The target is a muramidase from Flavobacterium.

Target sequence: MKRFKIYFFIVTLLLISNANYATSVIPNNHFYIEQYKILAEKLSKEYKIPACIILGIAIVESASGTSKIARKLNNHFGFVGKNNVSWSRYKQYESIEDSYRDFCKKISQKAFYSKIKDSANYLEWIDKISKTGYSTAPKAWRKKITTTIVKHKLI

Starting binder sequence: SLPDKLTPEEKLELISAFGAFQQKQREEANRAMGELAEAMRRIGAKLGGPGEQRRLDRAIERLDDEANRQQRELEQREFQAFLEAARVLAEMKS

In silico complex, binder last:
Amino acid sequence: MKRFKIYFFIVTLLLISNANYATSVIPNNHFYIEQYKILAEKLSKEYKIPACIILGIAIVESASGTSKIARKLNNHFGFVGKNNVSWSRYKQYESIEDSYRDFCKKISQKAFYSKIKDSANYLEWIDKISKTGYSTAPKAWRKKITTTIVKHKLI
Amino acid sequence: SLPDKLTPEEKLELISAFGAFQQKQREEANRAMGELAEAMRRIGAKLGGPGEQRRLDRAIERLDDEANRQQRELEQREFQAFLEAARVLAEMKS
């Protein structure tokens, strides 16, 4: 089967769909939160990490799912790792859920985790995570995550 | 937001299925764009030198950026339509 036929068909369908729904576009942050809130809540119960931490970090690290690494590699948390592209060092996942699960797994393996798991104190979680080398600018990173959680009322 | 009449398990099933639908759609579009870009670069390598190839690469990048922008907008509208369909499904529980 020729892949050009599939690509052309997909592009045509996208154009038709755009014309049909142009008046109902909702901002990306609202869509992202609605779409991934349930996944974050499920993983929060499973890994005992506050859902607002999972979702808040995902929003910041993926630009609400709009970044190139989010869209091309399913990577919403910015971890480096194996991929099959020449333009990035970021890990490629088979699904977005896999990237969410990988984040929770990695956090659950940190030394601090056993002492704060199941705590609702999201500021302490942000502080501890920032000290694991998640960002080269931890103070600015903490501010971004905190601002995101408050702004979108993720608590 | 998904209707409150749906259980958490039902909401998760629907969101997961919708996410898989959009992921498959996106992956196919990304693959097709990669094939188009590769074909354009292969032809361009036979027709021009390094400067012309760099110009072609920038043009391909702009094409990919536009396609991605259109797909993001479609995905937002698809989610809105999905929520409307979920409201209909929830009404069946009354």
């Amino acid at each position: 089967m020729k892949r050009f036929k599939i690509y052309f068909f997909i592009v045509t369908l996208l154009l038709i769909s755009n014309a049909n729904y142009a008046t109902s576009v909702i901002p990306n942050n609202h869509f992202y939160i609605e779409q991934y809130k349930i996944l974050a809540e499920k993983l929060s119960k499973e890994y005992k990490i506050p859902a607002c931490i999972i979702l808040g970090i995902a929003i910041v690290e993926s630009a609400s799912g709009t970044s190139k690494i989010a869209r091309k590699l399913n990577n919403h948390f910015g971890f480096v790792g194996k991929n099959n592209v020449s333009w990035s060092r970021y890990k490629q996942y088979e699904s977005i859920e896999d990237s969410y699960r990988d984040f929770c797994k990695k956090i659950s393996q940190k030394a601090f985790y056993s002492k704060i798991k199941d705590s609702a104190n999201y500021l302490e979680w942000i502080d501890k995570i920032s000290k694991t080398g998640y960002s080269t600018a931890p103070k600015a990173w903490r501010k971004k995550i905190t601002t995101t959680i408050v702004k979108h009322k993720l608590i | 937001s998904l209707p409150d009449k749906l259980t958490p398990e039902e909401k998760l099933e629907l969101i997961s299925a919708f996410g898989a639908f959009q992921q498959k759609q996106r992956e196919e579009a990304n693959r097709a764009m990669g094939e188009l870009a590769e074909a354009m670069r292969r032809i361009g390598a036979k027709l021009g030198g390094p400067g012309e190839q760099r110009r072609l690469d920038r043009a391909i990048e702009r094409l990919d950026d536009e396609a991605n922008r259109q797909q993001r907008e479609l995905e937002q509208r698809e989610f809105q339509a999905f929520l409307e369909a979920a409201r209909v499904l929830a009404e069946m529980k009354s």

The structures and outcomes below are a model's predictions, plausible but untested by experiment.

## Candidate 1

In the binder's first helix, E27 only grazes the target's N74 and E94. What does changing E to N at position 27 do?

Result: Predicted affinity rises, and this candidate becomes the current lead. The binder shifts, and N27 hydrogen-bonds to target N74 and the backbone of E94. Binder Q23 trades its bond to that backbone for bonds to target N74 and the I96 backbone, while binder I15 replaces K11 against target I38. A short, neutral amide probably fits beside E94 better than another acid does.

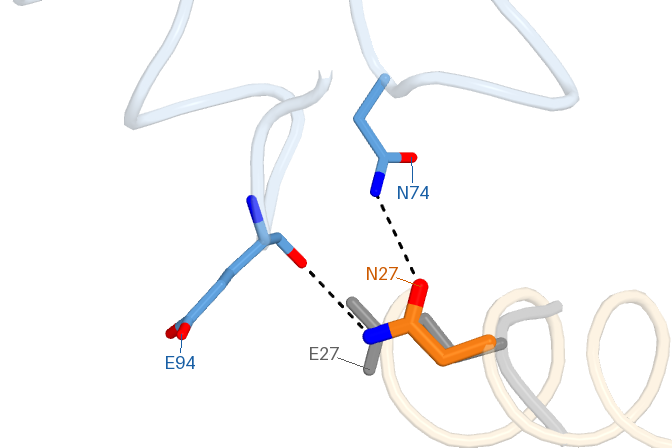
E to N at position 27, with the old binder overlaid on the new pose, the old side chain gray, the new one orange, and target N74 and E94 blue. Here and below, any dashes link polar atoms that lie close in one sampled model; only those that persist from model to model count as bonds in the text.

## Candidate 2

A81, in the binder's second helix, has no lasting contact with the target. Does A to W at position 81 make a difference?

Result: The prediction is about level, so the current lead stays. The pose shifts, but W81 finds no steady partner either, which probably explains why its bulk adds nothing.

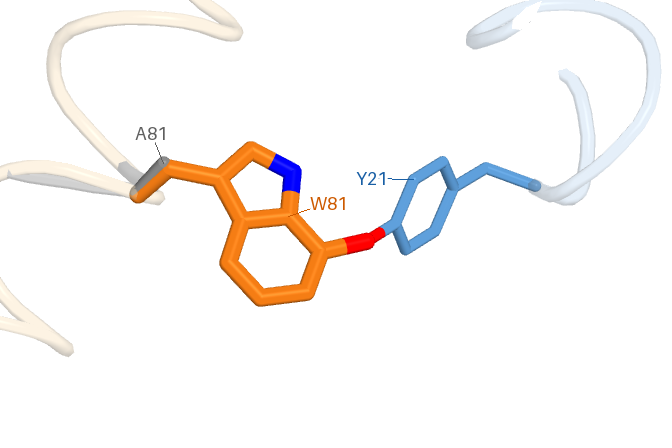
A to W at position 81, shown with target Y21.

## Candidate 3

The binder's Q23, in the first helix, rests against target S95 and hydrogen-bonds to N74 and the backbone of I96. How does Q to L at position 23 fare?

Result: It comes out behind the current lead in the prediction. Leucine still touches S95, but its side chain cannot form hydrogen bonds, and binder N27 loses both of its bonds too. The two amides appear to work as one network.

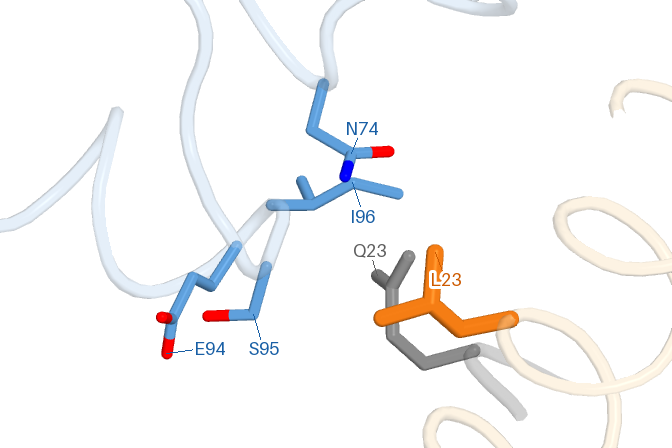
Q to L at position 23, with target N74, E94, S95 and I96.

## Candidate 4

R77 lies in the binder's second helix without a steady target partner. What follows from R to Q at position 77?

Result: Predicted affinity is essentially unchanged, and the mutation is not kept. Q77 also makes no lasting contact, so the charge here seems to matter little.

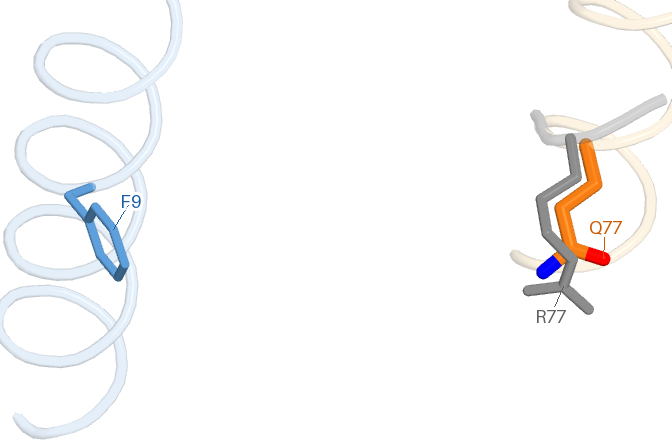
R to Q at position 77, shown with target F9.

## Candidate 5

From the second helix, binder F79 lies against the target's F31, E34 and Q35. What happens with F to R at position 79?

Result: Predicted affinity falls, and F79 stays. Arginine keeps F31 and hydrogen-bonds to target N28, but leaves E34 and Q35. In the shifted pose, binder I15 moves from target I38 to F31 and E34, binder L12 loses target K42, and binder Q22 loses its bond to target Q35. The phenyl ring may help seat the whole binder.

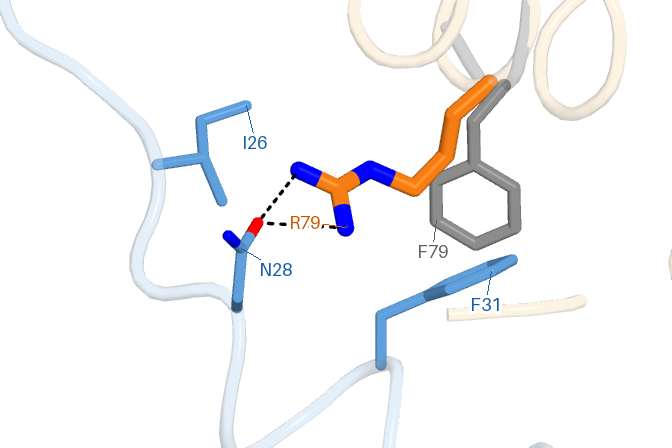
F to R at position 79, with target I26, N28 and F31.

## Candidate 6

Binder I15, in the first helix, touches target I38. How does I to W at position 15 compare?

Result: The mutation is predicted to diminish binding and is dropped. W15 reaches target E34 and Q35 as well as I38, but binder F79 loses Q35. Binder Q23 swaps its bond with target N74 for one with the E94 backbone, which binder N27 loses. The large ring probably makes its contacts at the expense of better ones.

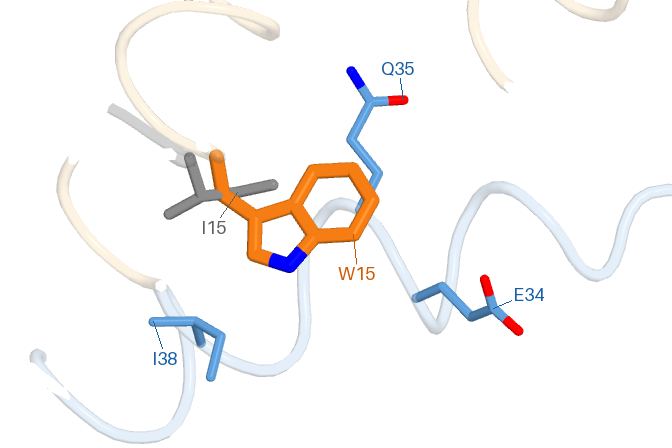
I to W at position 15, with target E34, Q35 and I38.

## Candidate 7

In the second helix, binder Q76 hydrogen-bonds to target N28 and leans on F31. What is the effect of Q to S at position 76?

Result: Predicted affinity is lower, so Q76 remains. Serine still touches F31 but loses the bond to N28, probably because it is too short.

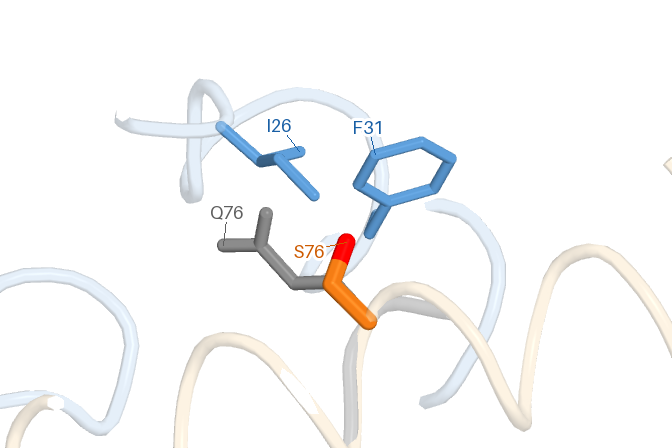
Q to S at position 76, with target I26 and F31.

## Candidate 8

The current lead's F79 spans target F31, E34 and Q35. Where does F to L at position 79 leave the design?

Result: It comes out behind in the prediction and is set aside. L79 touches only F31, and the binder shifts, losing the same first-helix contacts as with arginine. Hydrophobicity alone seems insufficient here.

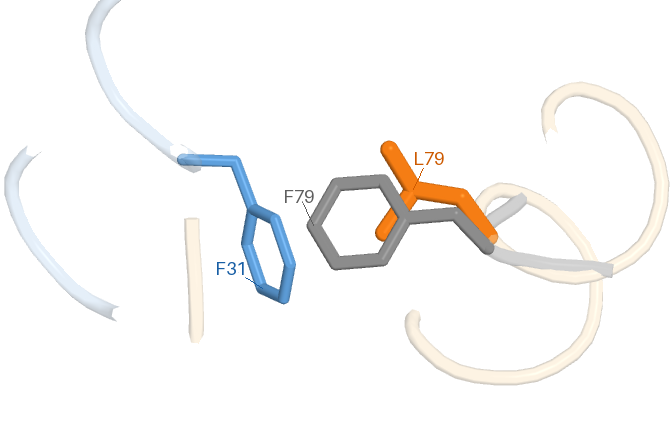
F to L at position 79, with target F31.

## Candidate 9

Histidine offers a different ring in place of binder F79, which meets target F31, E34 and Q35. What does F to H at position 79 bring?

Result: Predicted affinity falls, leaving the current lead in place. H79 holds only F31, and the shifted pose loses the same contacts as with leucine. A smaller, more polar ring apparently cannot cover this patch.

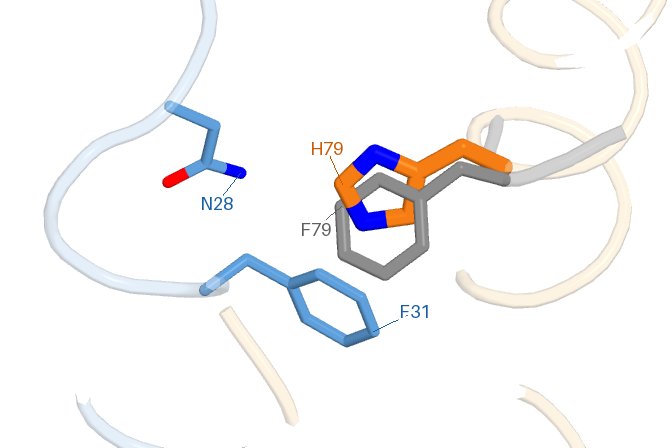
F to H at position 79, with target N28 and F31.

## Candidate 10

Binder E75, in the second helix, forms a salt bridge with target R71. How does the design respond to E to K at position 75?

Result: Predicted affinity is far lower, and the mutation is rejected. The model cannot place this binder reliably, so its contacts are unknown. A likely cause is that attraction to R71 turns into repulsion.

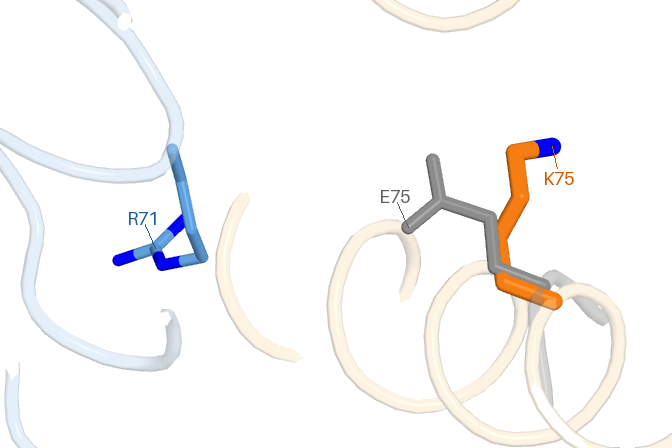
E to K at position 75, with target R71.

## Candidate 11

Earlier in that helix, binder D64 makes a salt bridge with target K72. Does D to E at position 64 matter?

Result: This candidate comes out behind in the prediction, so D64 stays. E64 has the same charge but no stable target contact. Its extra methylene may carry the carboxylate out of position.

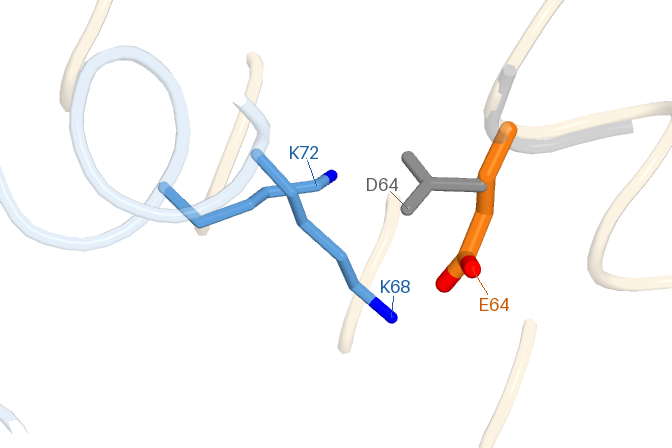
D to E at position 64, with target K68 and K72.

## Candidate 12

G19, in the binder's first helix, makes no consistent contact with the target. What comes of G to L at position 19?

Result: The mutation is predicted to boost binding and joins the current lead. L19 settles against target Y36, probably filling space that glycine leaves empty. Leucine also favors a helix more than glycine does, which may help.

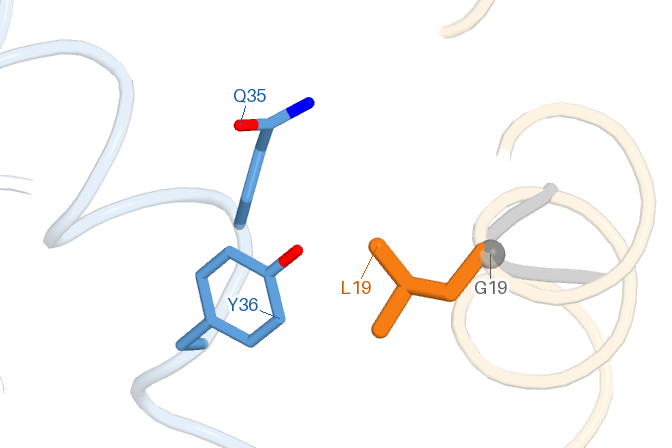
G to L at position 19, with target Q35 and Y36.

## Candidate 13

Binder E75 pairs with target R71, while binder F79 covers target F31, E34 and Q35. How do E to D at position 75 and F to Y at position 79 fare together?

Result: Predicted affinity is lower, and neither is kept. Y79 retains all three contacts and adds a hydrogen bond to E34, while D75 touches F31 but loses the salt bridge. Binder R72 stops resting on target R71, and binder Q80 leaves F31. The broken bridge is a plausible cause, but the two mutations cannot be judged separately.

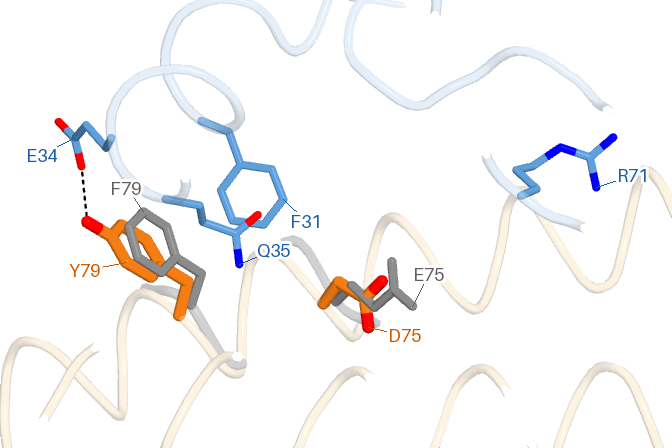
E to D at position 75 and F to Y at position 79, with target F31, E34, Q35 and R71.

## Candidate 14

Binder R72, in the second helix, lies against target T66 and the likewise positive R71. What does R to M at position 72 do?

Result: Predicted affinity is higher, making this the current lead. Methionine keeps both contacts without the charge, so it probably preserves the fit while relieving repulsion.

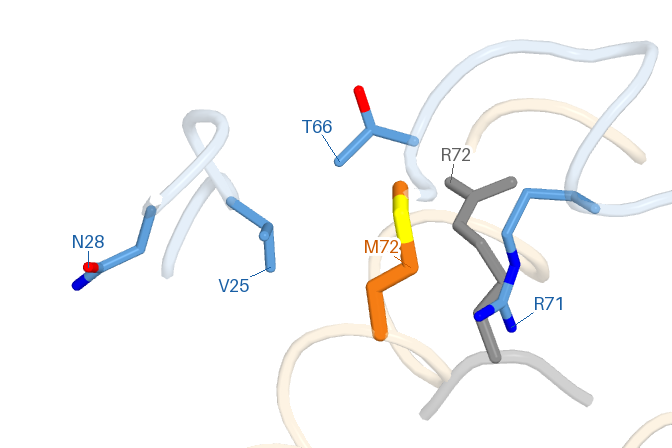
R to M at position 72, with target V25, N28, T66 and R71.

## Candidate 15

In the first helix, binder L12 touches target I38 and K42, and binder R26 sits near the positive charge of target R71. What happens when L to E at position 12 accompanies R to I at position 26?

Result: The pair comes out ahead in the prediction, and both are kept. E12 touches only I38, with no salt bridge to K42, and I26 just brushes target R71, N74 and I96. Removing another positive charge near R71 may explain the gain, though neither mutation is tested alone.

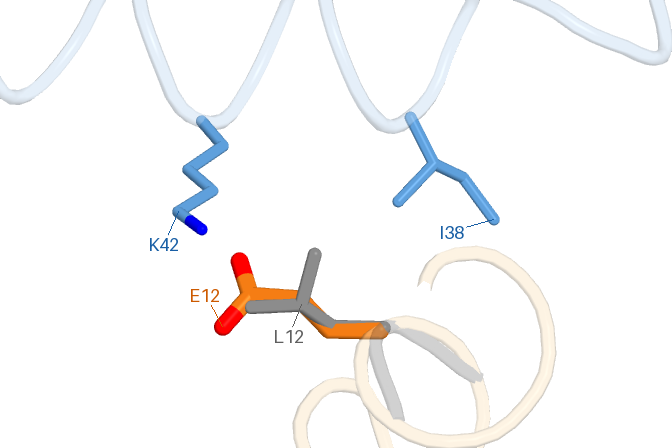
L to E at position 12, with target I38 and K42.

## What the predictions favor

The best design is candidate 15, which carries E12, L19, I26, N27 and M72 and comes out far ahead of the starting binder in the prediction.

Final binder sequence: SLPDKLTPEEKEELISAFLAFQQKQINEANRAMGELAEAMRRIGAKLGGPGEQRRLDRAIERLDDEANRQQMELEQREFQAFLEAARVLAEMKS

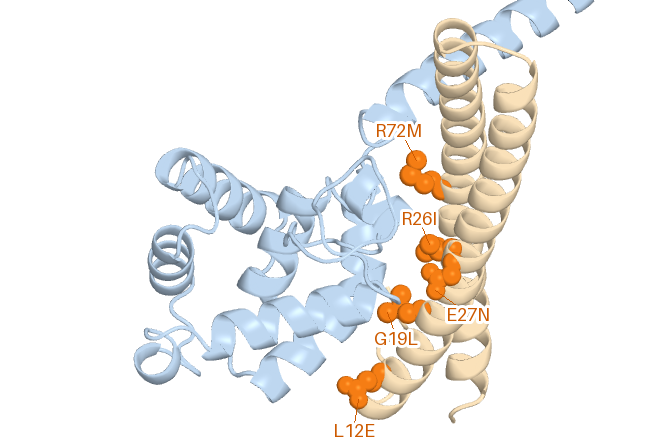
The final complex, with the target pale blue, the binder pale orange, and side chains that differ from the start as orange spheres.

Around the target's R71 and K72, the predictions favor acids with suitable reach, namely glutamate at binder position 75 and aspartate at 64. Neutral neighbors complete this patch, with M72 providing packing and N30 and N68 providing hydrogen bonds. Positive charge near R71 appears best avoided, above all at position 75.

Near target N74 and the backbone of E94 and I96, the favored binder residues are the amides Q23 and N27. Along the target helix from F31 to I38, the model prefers phenylalanine at binder position 79, leucine at 19, isoleucine over tryptophan at 15, and glutamine over serine at 76, while binder Q22 bonds to target Q35. Leucine at 23, or arginine, leucine or histidine at 79, is predicted to diminish binding, whereas the mutations tried at 77 and 81 make little difference.